Designing a minibinder for a DUF3240 domain-containing protein

How can one small protein cover greasy side chains while also satisfying the charges around them? That is the problem posed by this site on a DUF3240 domain-containing protein from a Gammaproteobacteria bacterium, where helices mix nonpolar and acidic residues and a nearby loop carries arginines. Every structure and every effect on binding described here comes from computation, not experiment.

Target sequence: MSDTELTLLSLVVSPMIEDSLVDWLLARDEVPGFTSAAVNGHGSSAHSMSLAEQVSGRRRQVLFQLHLPALQAQSLVTALKRDFGDSGIHYWLVPLLACGHL

Starting binder, 84 residues: SRVIEKKESENFAIYFFEKNGKLYAVVMLLIDGEIQLDVFQLVPSAENEEDENGYEPHKLFSGKVEPQPDWEEQAQEILDALVQ

Modelled complex:
């Protein structure tokens, strides 16, 4: 049956903080693993005035994805906000119907 | 070099520097008593366009260093040693 408690956490980050985020994730026991991919962002927001926001940009970014139990995902987001707040990371959570290894 | 912007938290910081008309960023992360440090030059990303908001980070250095009490000063010293 589906693991309704499993959640996909997606993070879109600047290439500038990619390696820091990799190291941060690898240092945490609750992180089971993750994948990353270079992506092209196409933003419509014209806010950003800080250099951190300008580097996070609308073009070249890195997408990180991992899934873990929903409570752990929320805890991880809280830790990310504490450590990487104001770094321009965009995130979202999606409940998973199922996941597995074939 | 001159600090023009910074973002600091308990275990992470980004310092932005200007030196000789060029922009740089030093990213610092504390893990297990060591700092993972990356240095970038920030290059304007999209020219020939009305949208001139953005920089591409080009990595100049990546390494581990021992933390010093003043991270901003440490970042500045490393940047100044790395670029002219």
């Amino acid at each position: 049956m589906s693991d309704t408690e499993l959640t996909l956490l997606s993070l879109v980050v600047s290439p500038m903080i990619e390696d820091s985020l990799v190291d941060w994730l690898l240092a945490r026991d609750e992180v089971p693993g993750f994948t990353s991919a270079a992506v092209n962002g196409h933003g419509s927001s014209a806010h950003s005035m800080s250099l951190a926001e300008q580097v996070s940009g609308r073009r070249r970014q890195v997408l990180f994805q991992l899934h873990l139990p929903a409570l752990q995902a929320q805890s991880l987001v809280t830790a990310l906000k504490r450590d990487f707040g104001d770094s321009g990371i965009h995130y979202w959570l999606v409940p998973l119907l199922a996941c597995g290894h074939l | 070099s001159r600090v023009i912007e910074k973002k600091e938290s308990e275990n992470f910081a980004i310092y932005f520097f200007e030196k000789n008309g060029k922009l740089y960023a030093v990213v610092m992360l504390l893990i297990d008593g060591e700092i993972q440090l990356d240095v970038f030059q920030l290059v304007p990303s999209a020219e020939n366009e009305e949208d001139e908001n953005g920089y591409e980070p080009h990595k100049l250095f990546s390494g581990k260093v021992e933390p010093q009490p003043d991270w901003e000063e440490q970042a500045q010293e490393i940047l100044d040693a790395l670029v002219q």

The binder initially lays its strands across the target's M16, I17, L51 and V55, with salt bridges to the target's D19 and R58. Each round makes replacements in the reference, the best design so far. Residues belong to the binder unless marked as the target's.

Round 1. What does D51W/G54S do in a binder loop?

Result: The predicted effect is negative. D51 forms a salt bridge with the target's R58, which tryptophan trades for packing on the target's H42 and R59. Serine, like glycine, only grazes the target's Q54. The lost charge pair may be the cost.

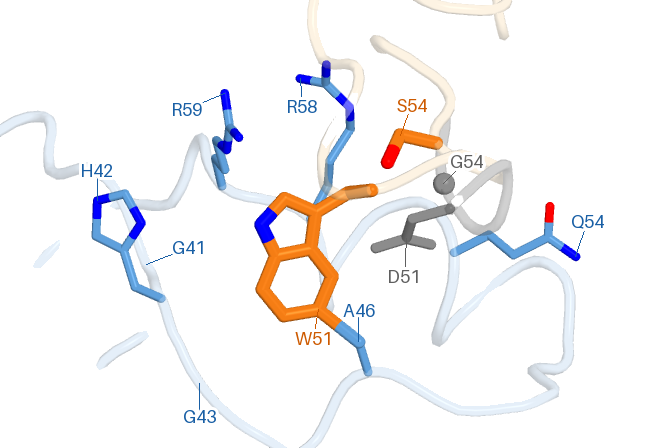
D51W/G54S near the target's H42, Q54, R58 and R59, with old side chains gray, new ones orange and target residues blue. Each close-up shows one of several predicted models, with close polar atoms joined by dashes; the discussion ignores those that don't recur across predictions.

Round 2. How does F16Y/N53A, in strand 2 and a loop, compare?

Result: The pair is predicted to be harmless, but is not kept. Tyrosine covers the target's M16, L51 and A52 as phenylalanine does, suggesting room for a hydroxyl. Neither residue at 53 makes much contact.

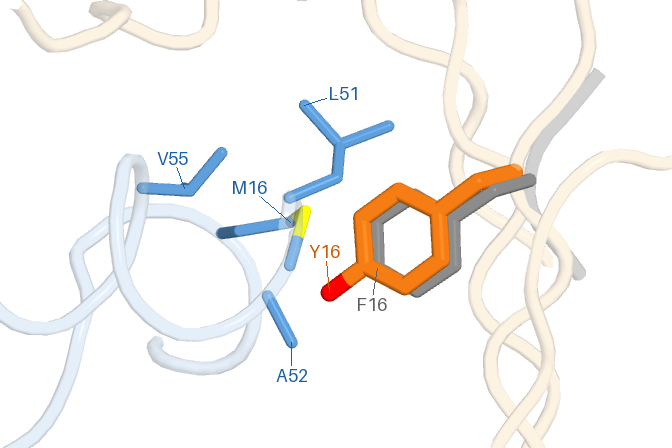
F16Y beside the target's M16, L51, A52 and V55.

Round 3. What about D38N/G54R, which makes the binder more positive?

Result: It ranks worse. N38 removes a strand 4 acid from beside the target's acidic D19. However, R54, packing on the target's M49, G57 and R59, brings its charge close to that arginine. One repulsion seems to be exchanged for another.

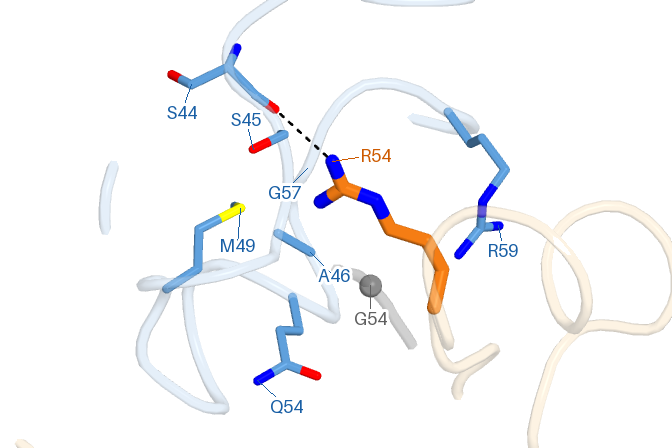
G54R among the target's M49, G57 and R59.

Round 4. How does N11D/F12L/L23T fare?

Result: The set is predicted to be harmful. In strand 2, F12 rests on the target's I17 and F84, but the smaller leucine reaches only F84. D11 also puts an acid near the target's D83. Either could hurt, while position 23 stays marginal.

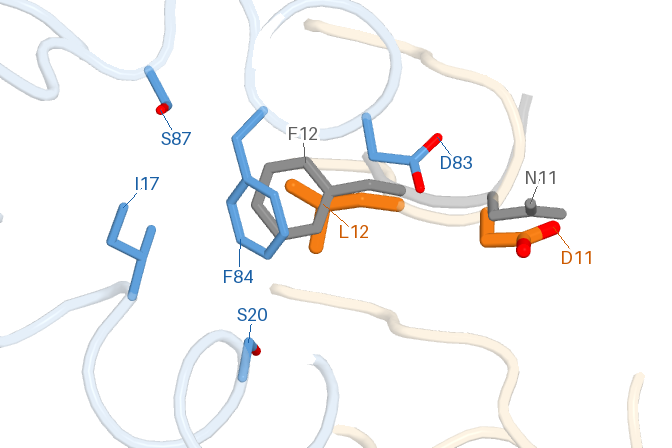
F12L and N11D near the target's I17, D83 and F84.

Round 5. What follows from I14T/I31N/Y55L, across three strands?

Result: The design ranks worse. T14 still meets the target's M16, but with less nonpolar surface, and N31 loses isoleucine's packing on the target's D23 and A27. L55 shifts from the target's L51 toward V55 and makes a backbone hydrogen bond with the target's Q54. Thinner hydrophobic coverage is a plausible cause.

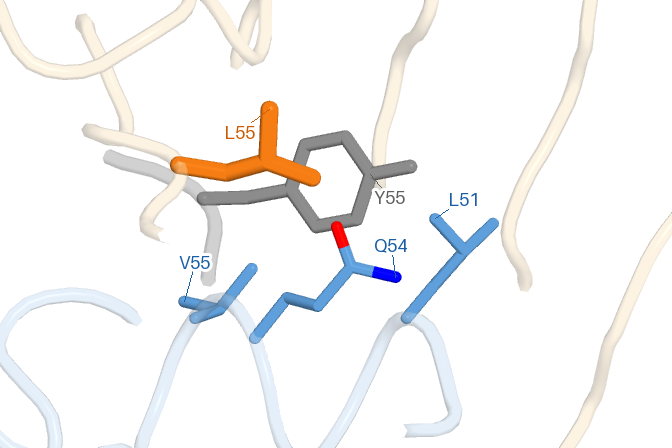
Y55L beside the target's L51, Q54 and V55.

Round 6. What does K7Y/Q36R do in strands 1 and 4?

Result: The pair is predicted to be helpful and enters the reference. Where K7 lies on the target's A52, tyrosine hydrogen-bonds to the backbone of the target's G85 and packs on its D86. Q36 hardly reaches the target's D23, whereas arginine forms a salt bridge with it and a hydrogen bond to the target's S20. A long cation suits this acidic helix, though the credit cannot be divided.

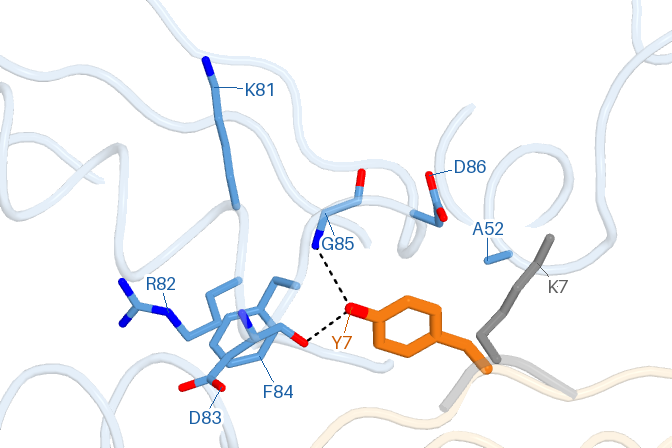
K7Y with the target's A52, G85 and D86.

Round 7. How does D38N/N53D, which relocates an acid, compare?

Result: It ranks better, and both replacements are carried forward. N38 again removes the like charge beside the target's D19, while D53 sits loosely near the target's oppositely charged R58. R36 loses its hydrogen bond to the target's S20, so better charge balance is a likelier explanation than added contact.

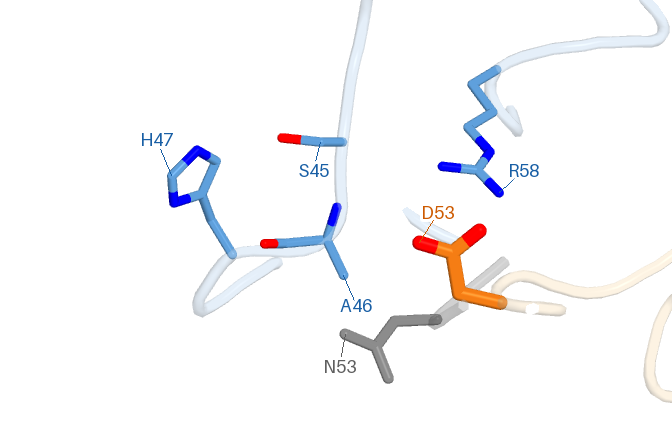
N53D near the target's S45 and R58.

Round 8. What is the effect of Y7H/L29R/D53N?

Result: The predicted effect is negative. Histidine loses tyrosine's bond to the backbone of the target's G85. In strand 3, L29 covers the target's S20 and W24, and arginine leaves W24 for D23. N53 bonds to the target's S45 but removes the acid near its R58. No single loss can be blamed.

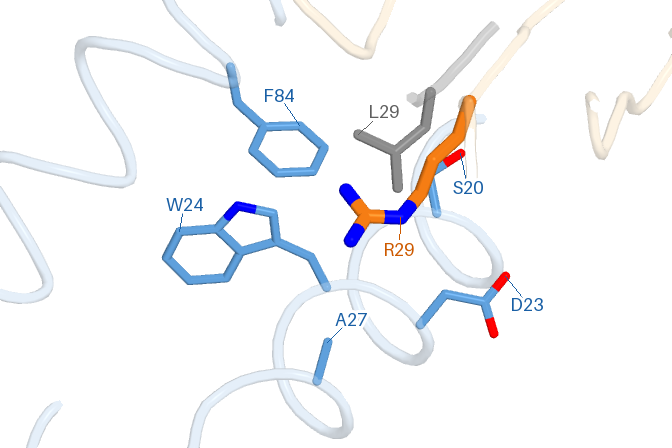
L29R by the target's S20, D23 and W24.

Round 9. What happens when Y7W/Y55F exchanges two aromatic rings?

Result: The ranking is essentially unchanged, and the reference stays. Tryptophan gives up the bond to the target's G85 but packs along its D83, F84 and G85. F55 lies on the target's L51 and Q54, without the earlier backbone bond. Packing may compensate for the hydrogen bonds.

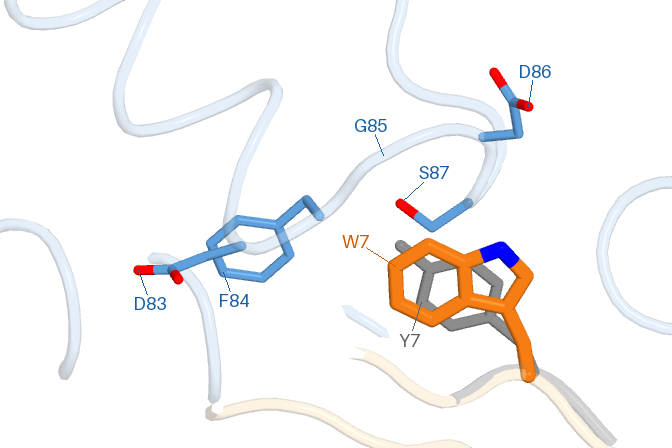
Y7W alongside the target's D83, F84, G85 and D86.

Round 10. How does E5W/Y7K/G54Q fare?

Result: The predicted effect is positive, making this the new reference. E5 contacts the target's S50 and L51, bonding to the latter's backbone; tryptophan instead covers the target's A52. The restored K7 keeps tyrosine's bond to the target's G85 and lies against its acidic D86. Glutamine adds packing on the target's Q54. D53 now settles against the target's G57 and R59, and in this reference it hydrogen-bonds to the backbone of the target's R58, R59 and R60. Any of these could contribute.

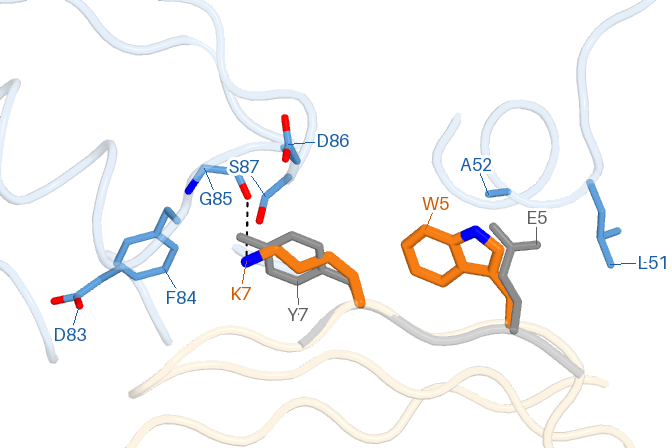
Y7K and E5W near the target's L51, A52, G85 and D86.

Round 11. What does F40Y/D53E/K59Y do?

Result: It ranks far worse. Though only a methylene longer, E53 loses aspartate's backbone bonds to the target's arginine loop. Y59 forfeits lysine's salt bridge from strand 5 to the target's D19. Y40 keeps the ring on the target's M16 and adds a bond to its backbone, apparently too little to offset the losses.

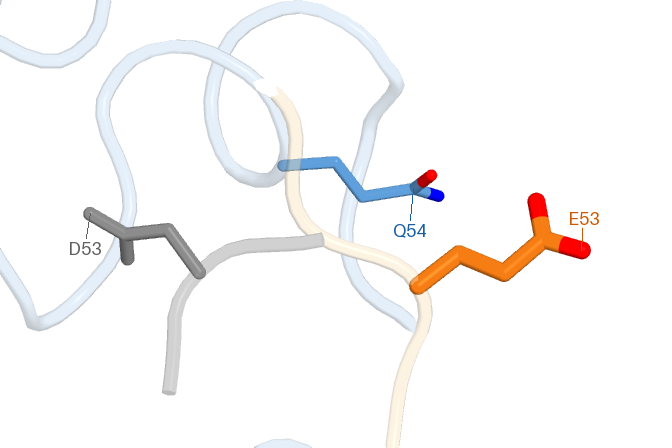
D53E near the target's Q54, with the old binder laid onto the new pose.

Round 12. And N11K/I35L/D53G?

Result: These replacements are predicted to be harmful. Lysine loses N11's hydrogen bond to the target's D83 and scarcely touches it, despite the opposite charge. Glycine has no side chain to hold the target's arginine loop. Position 35 has no lasting contact either way, so the lost polar bonds probably matter most.

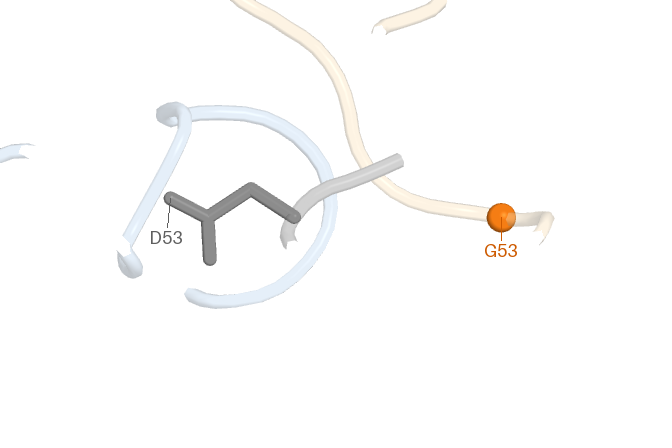
D53G, with the old binder laid onto the new pose and no target residue close enough to draw.

Round 13. How does F12L/F16Y in strand 2 compare?

Result: It ranks worse. Leucine again loses the target's I17, lying on its D83 and F84. Y16 keeps phenylalanine's contacts and adds the target's L51. Since F16Y appeared harmless in round 2, suspicion falls on F12L.

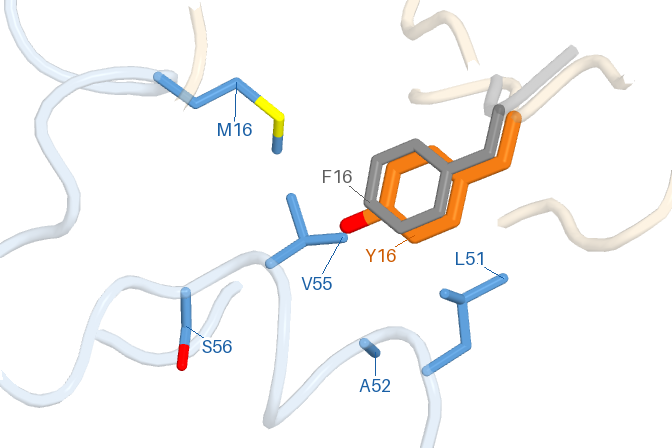
F16Y with the target's M16, L51, A52 and V55.

Round 14. What comes of L29F/E50D/D53S?

Result: The predicted effect is strongly negative. F29 leaves the target's W24 for its I17 and F84, the partners of F12, and may crowd that spot. S53 fails to hold the arginine loop, and position 50 stays peripheral. K7 and S9 also lose their bonds to the backbone of the target's G85 and D83, suggesting a widespread disturbance.

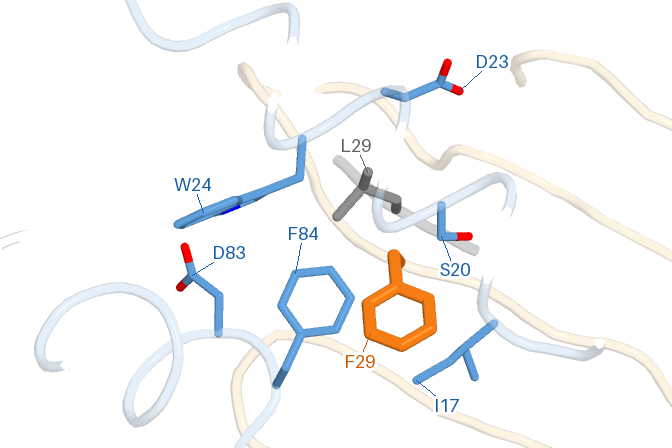
L29F among the target's I17, S20, W24 and F84.

Round 15. What does W5E/Q54A do?

Result: The pair is predicted to be harmful. Glutamate regains its bond to the backbone of the target's L51 but leaves A52, and alanine is too short to pack on the target's Q54. K7 also loses its bond to the target's G85. This supports W5 and Q54 as a pair, without separating them.

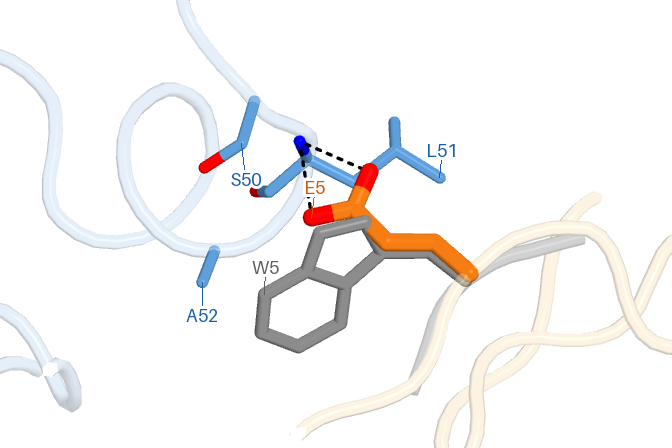
W5E beside the target's S50, L51 and A52.

Round 16. How does F40L/L42F/E52N, mostly in strand 4, fare?

Result: It is predicted to be harmless, with no gain to carry forward. L40 still covers the target's M16, while F42 extends leucine's contact with the target's V55 to its M16 and S56. The patch seems to accept the ring at either position. Residue 52 goes from slight contact to none.

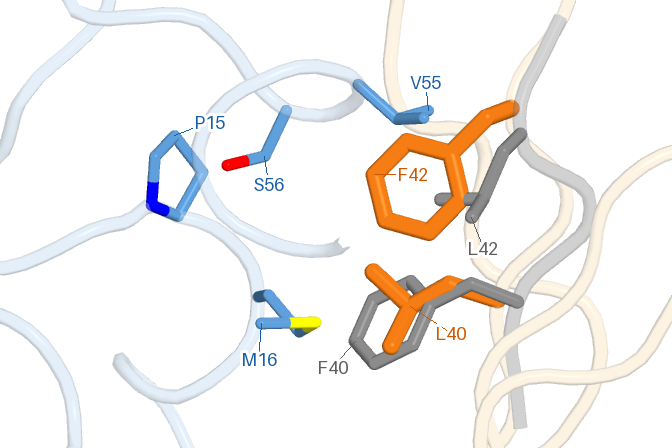
L42F and F40L over the target's M16, V55 and S56.

Round 17. What about L29R/P57I?

Result: The design ranks about level, so the reference stands. Arginine again leaves the target's W24, but this time makes a salt bridge with its D23 and a hydrogen bond to its S20, which may repay the lost packing. In strand 5, isoleucine only skims the target, much as proline does.

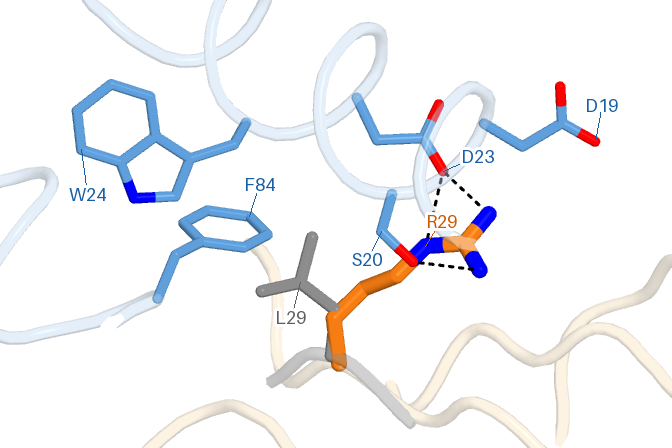
L29R near the target's D19, S20, D23 and W24.

Round 18. What is the effect of K7R/F12W/L29T?

Result: The set is predicted to be very harmful. The pose shifts, with W12 leaving the target's I17 for the stretch from its F84 to S87. R7 loses lysine's bond to the target's G85, and T29 bonds to the target's S20 but abandons W24. S9 loses its backbone bond too. The larger ring may displace the binder, though it is not tested alone.

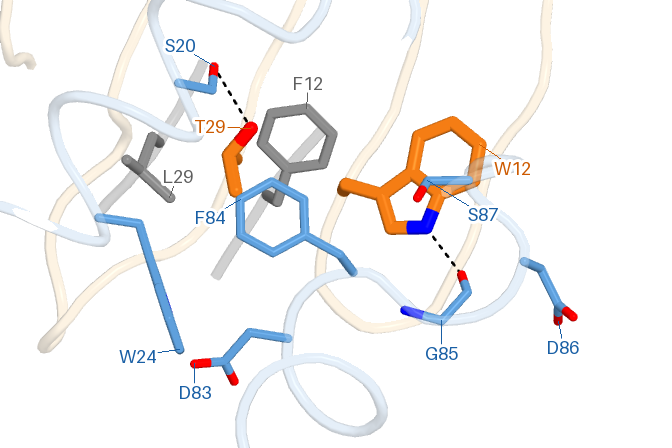
F12W and L29T near the target's S20, W24, F84 and G85.

Round 19. How does F12Y/E52Y compare?

Result: It ranks far worse. Y12 loses the target's I17 and lies on its S20, D83 and F84, while N11 loses its bond to that D83. Y52 gains packing on the target's R58 but removes an acid near the arginines. A hydroxyl may fit poorly at 12, though the contacts do not fully explain so large a drop.

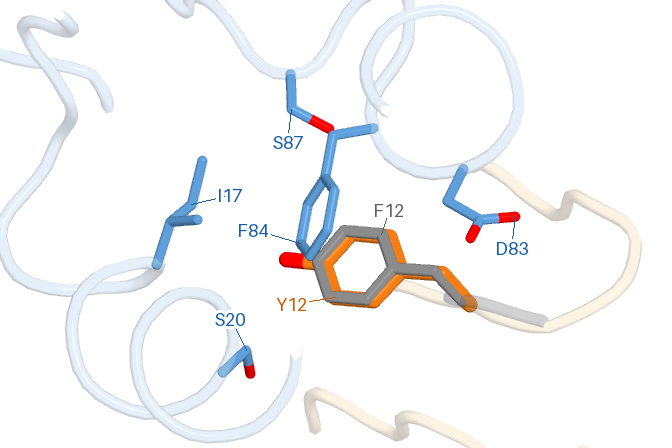
F12Y among the target's I17, S20, D83 and F84.

The best design overall comes from round 10 and carries E5W/Q36R/D38N/N53D/G54Q, with lysine back at 7. It ranks far better than the start and has a confidently predicted interface.

Final binder: SRVIWKKESENFAIYFFEKNGKLYAVVMLLIDGEIRLNVFQLVPSAENEEDEDQYEPHKLFSGKVEPQPDWEEQAQEILDALVQ

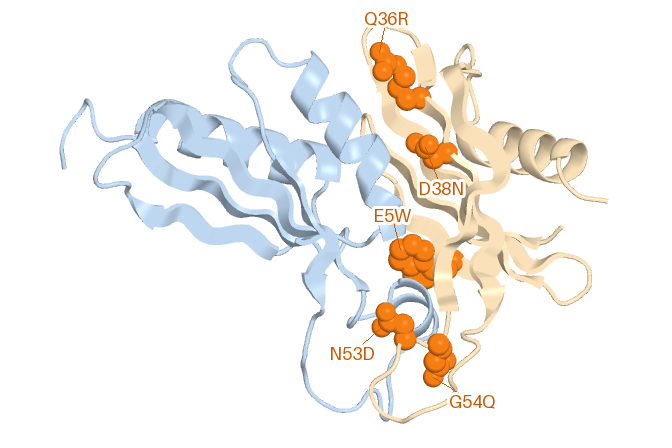
The final complex, with the target pale blue, the binder pale orange and side chains that differ from the start as orange spheres.

What does this target want? The predictions favor a nonpolar center, with I14, F16, F40 and L42 covering the target's M16 and V55, and some freedom at 16, 40 and 42. They favor phenylalanine at 12, spanning the target's I17 and F84: every design with another residue there loses that I17 contact and ranks worse. Leucine at 29 suits the target's W24, although arginine can be tolerated when it pairs with the target's D23.

Around that center, the predictions favor R36 and K59 opposite the target's D23 and D19, neutral asparagines at 11 and 38, and aspartate at 53 against the backbone of the arginine loop. W5 and Q54 together add packing, while K7 and S9 hold the target's backbone at G85 and D83. They disfavor designs that bring an acid to the target's D83 or an arginine to its R59, or that lengthen or neutralize D53. Because these replacements are tried in groups, each single preference remains an inference.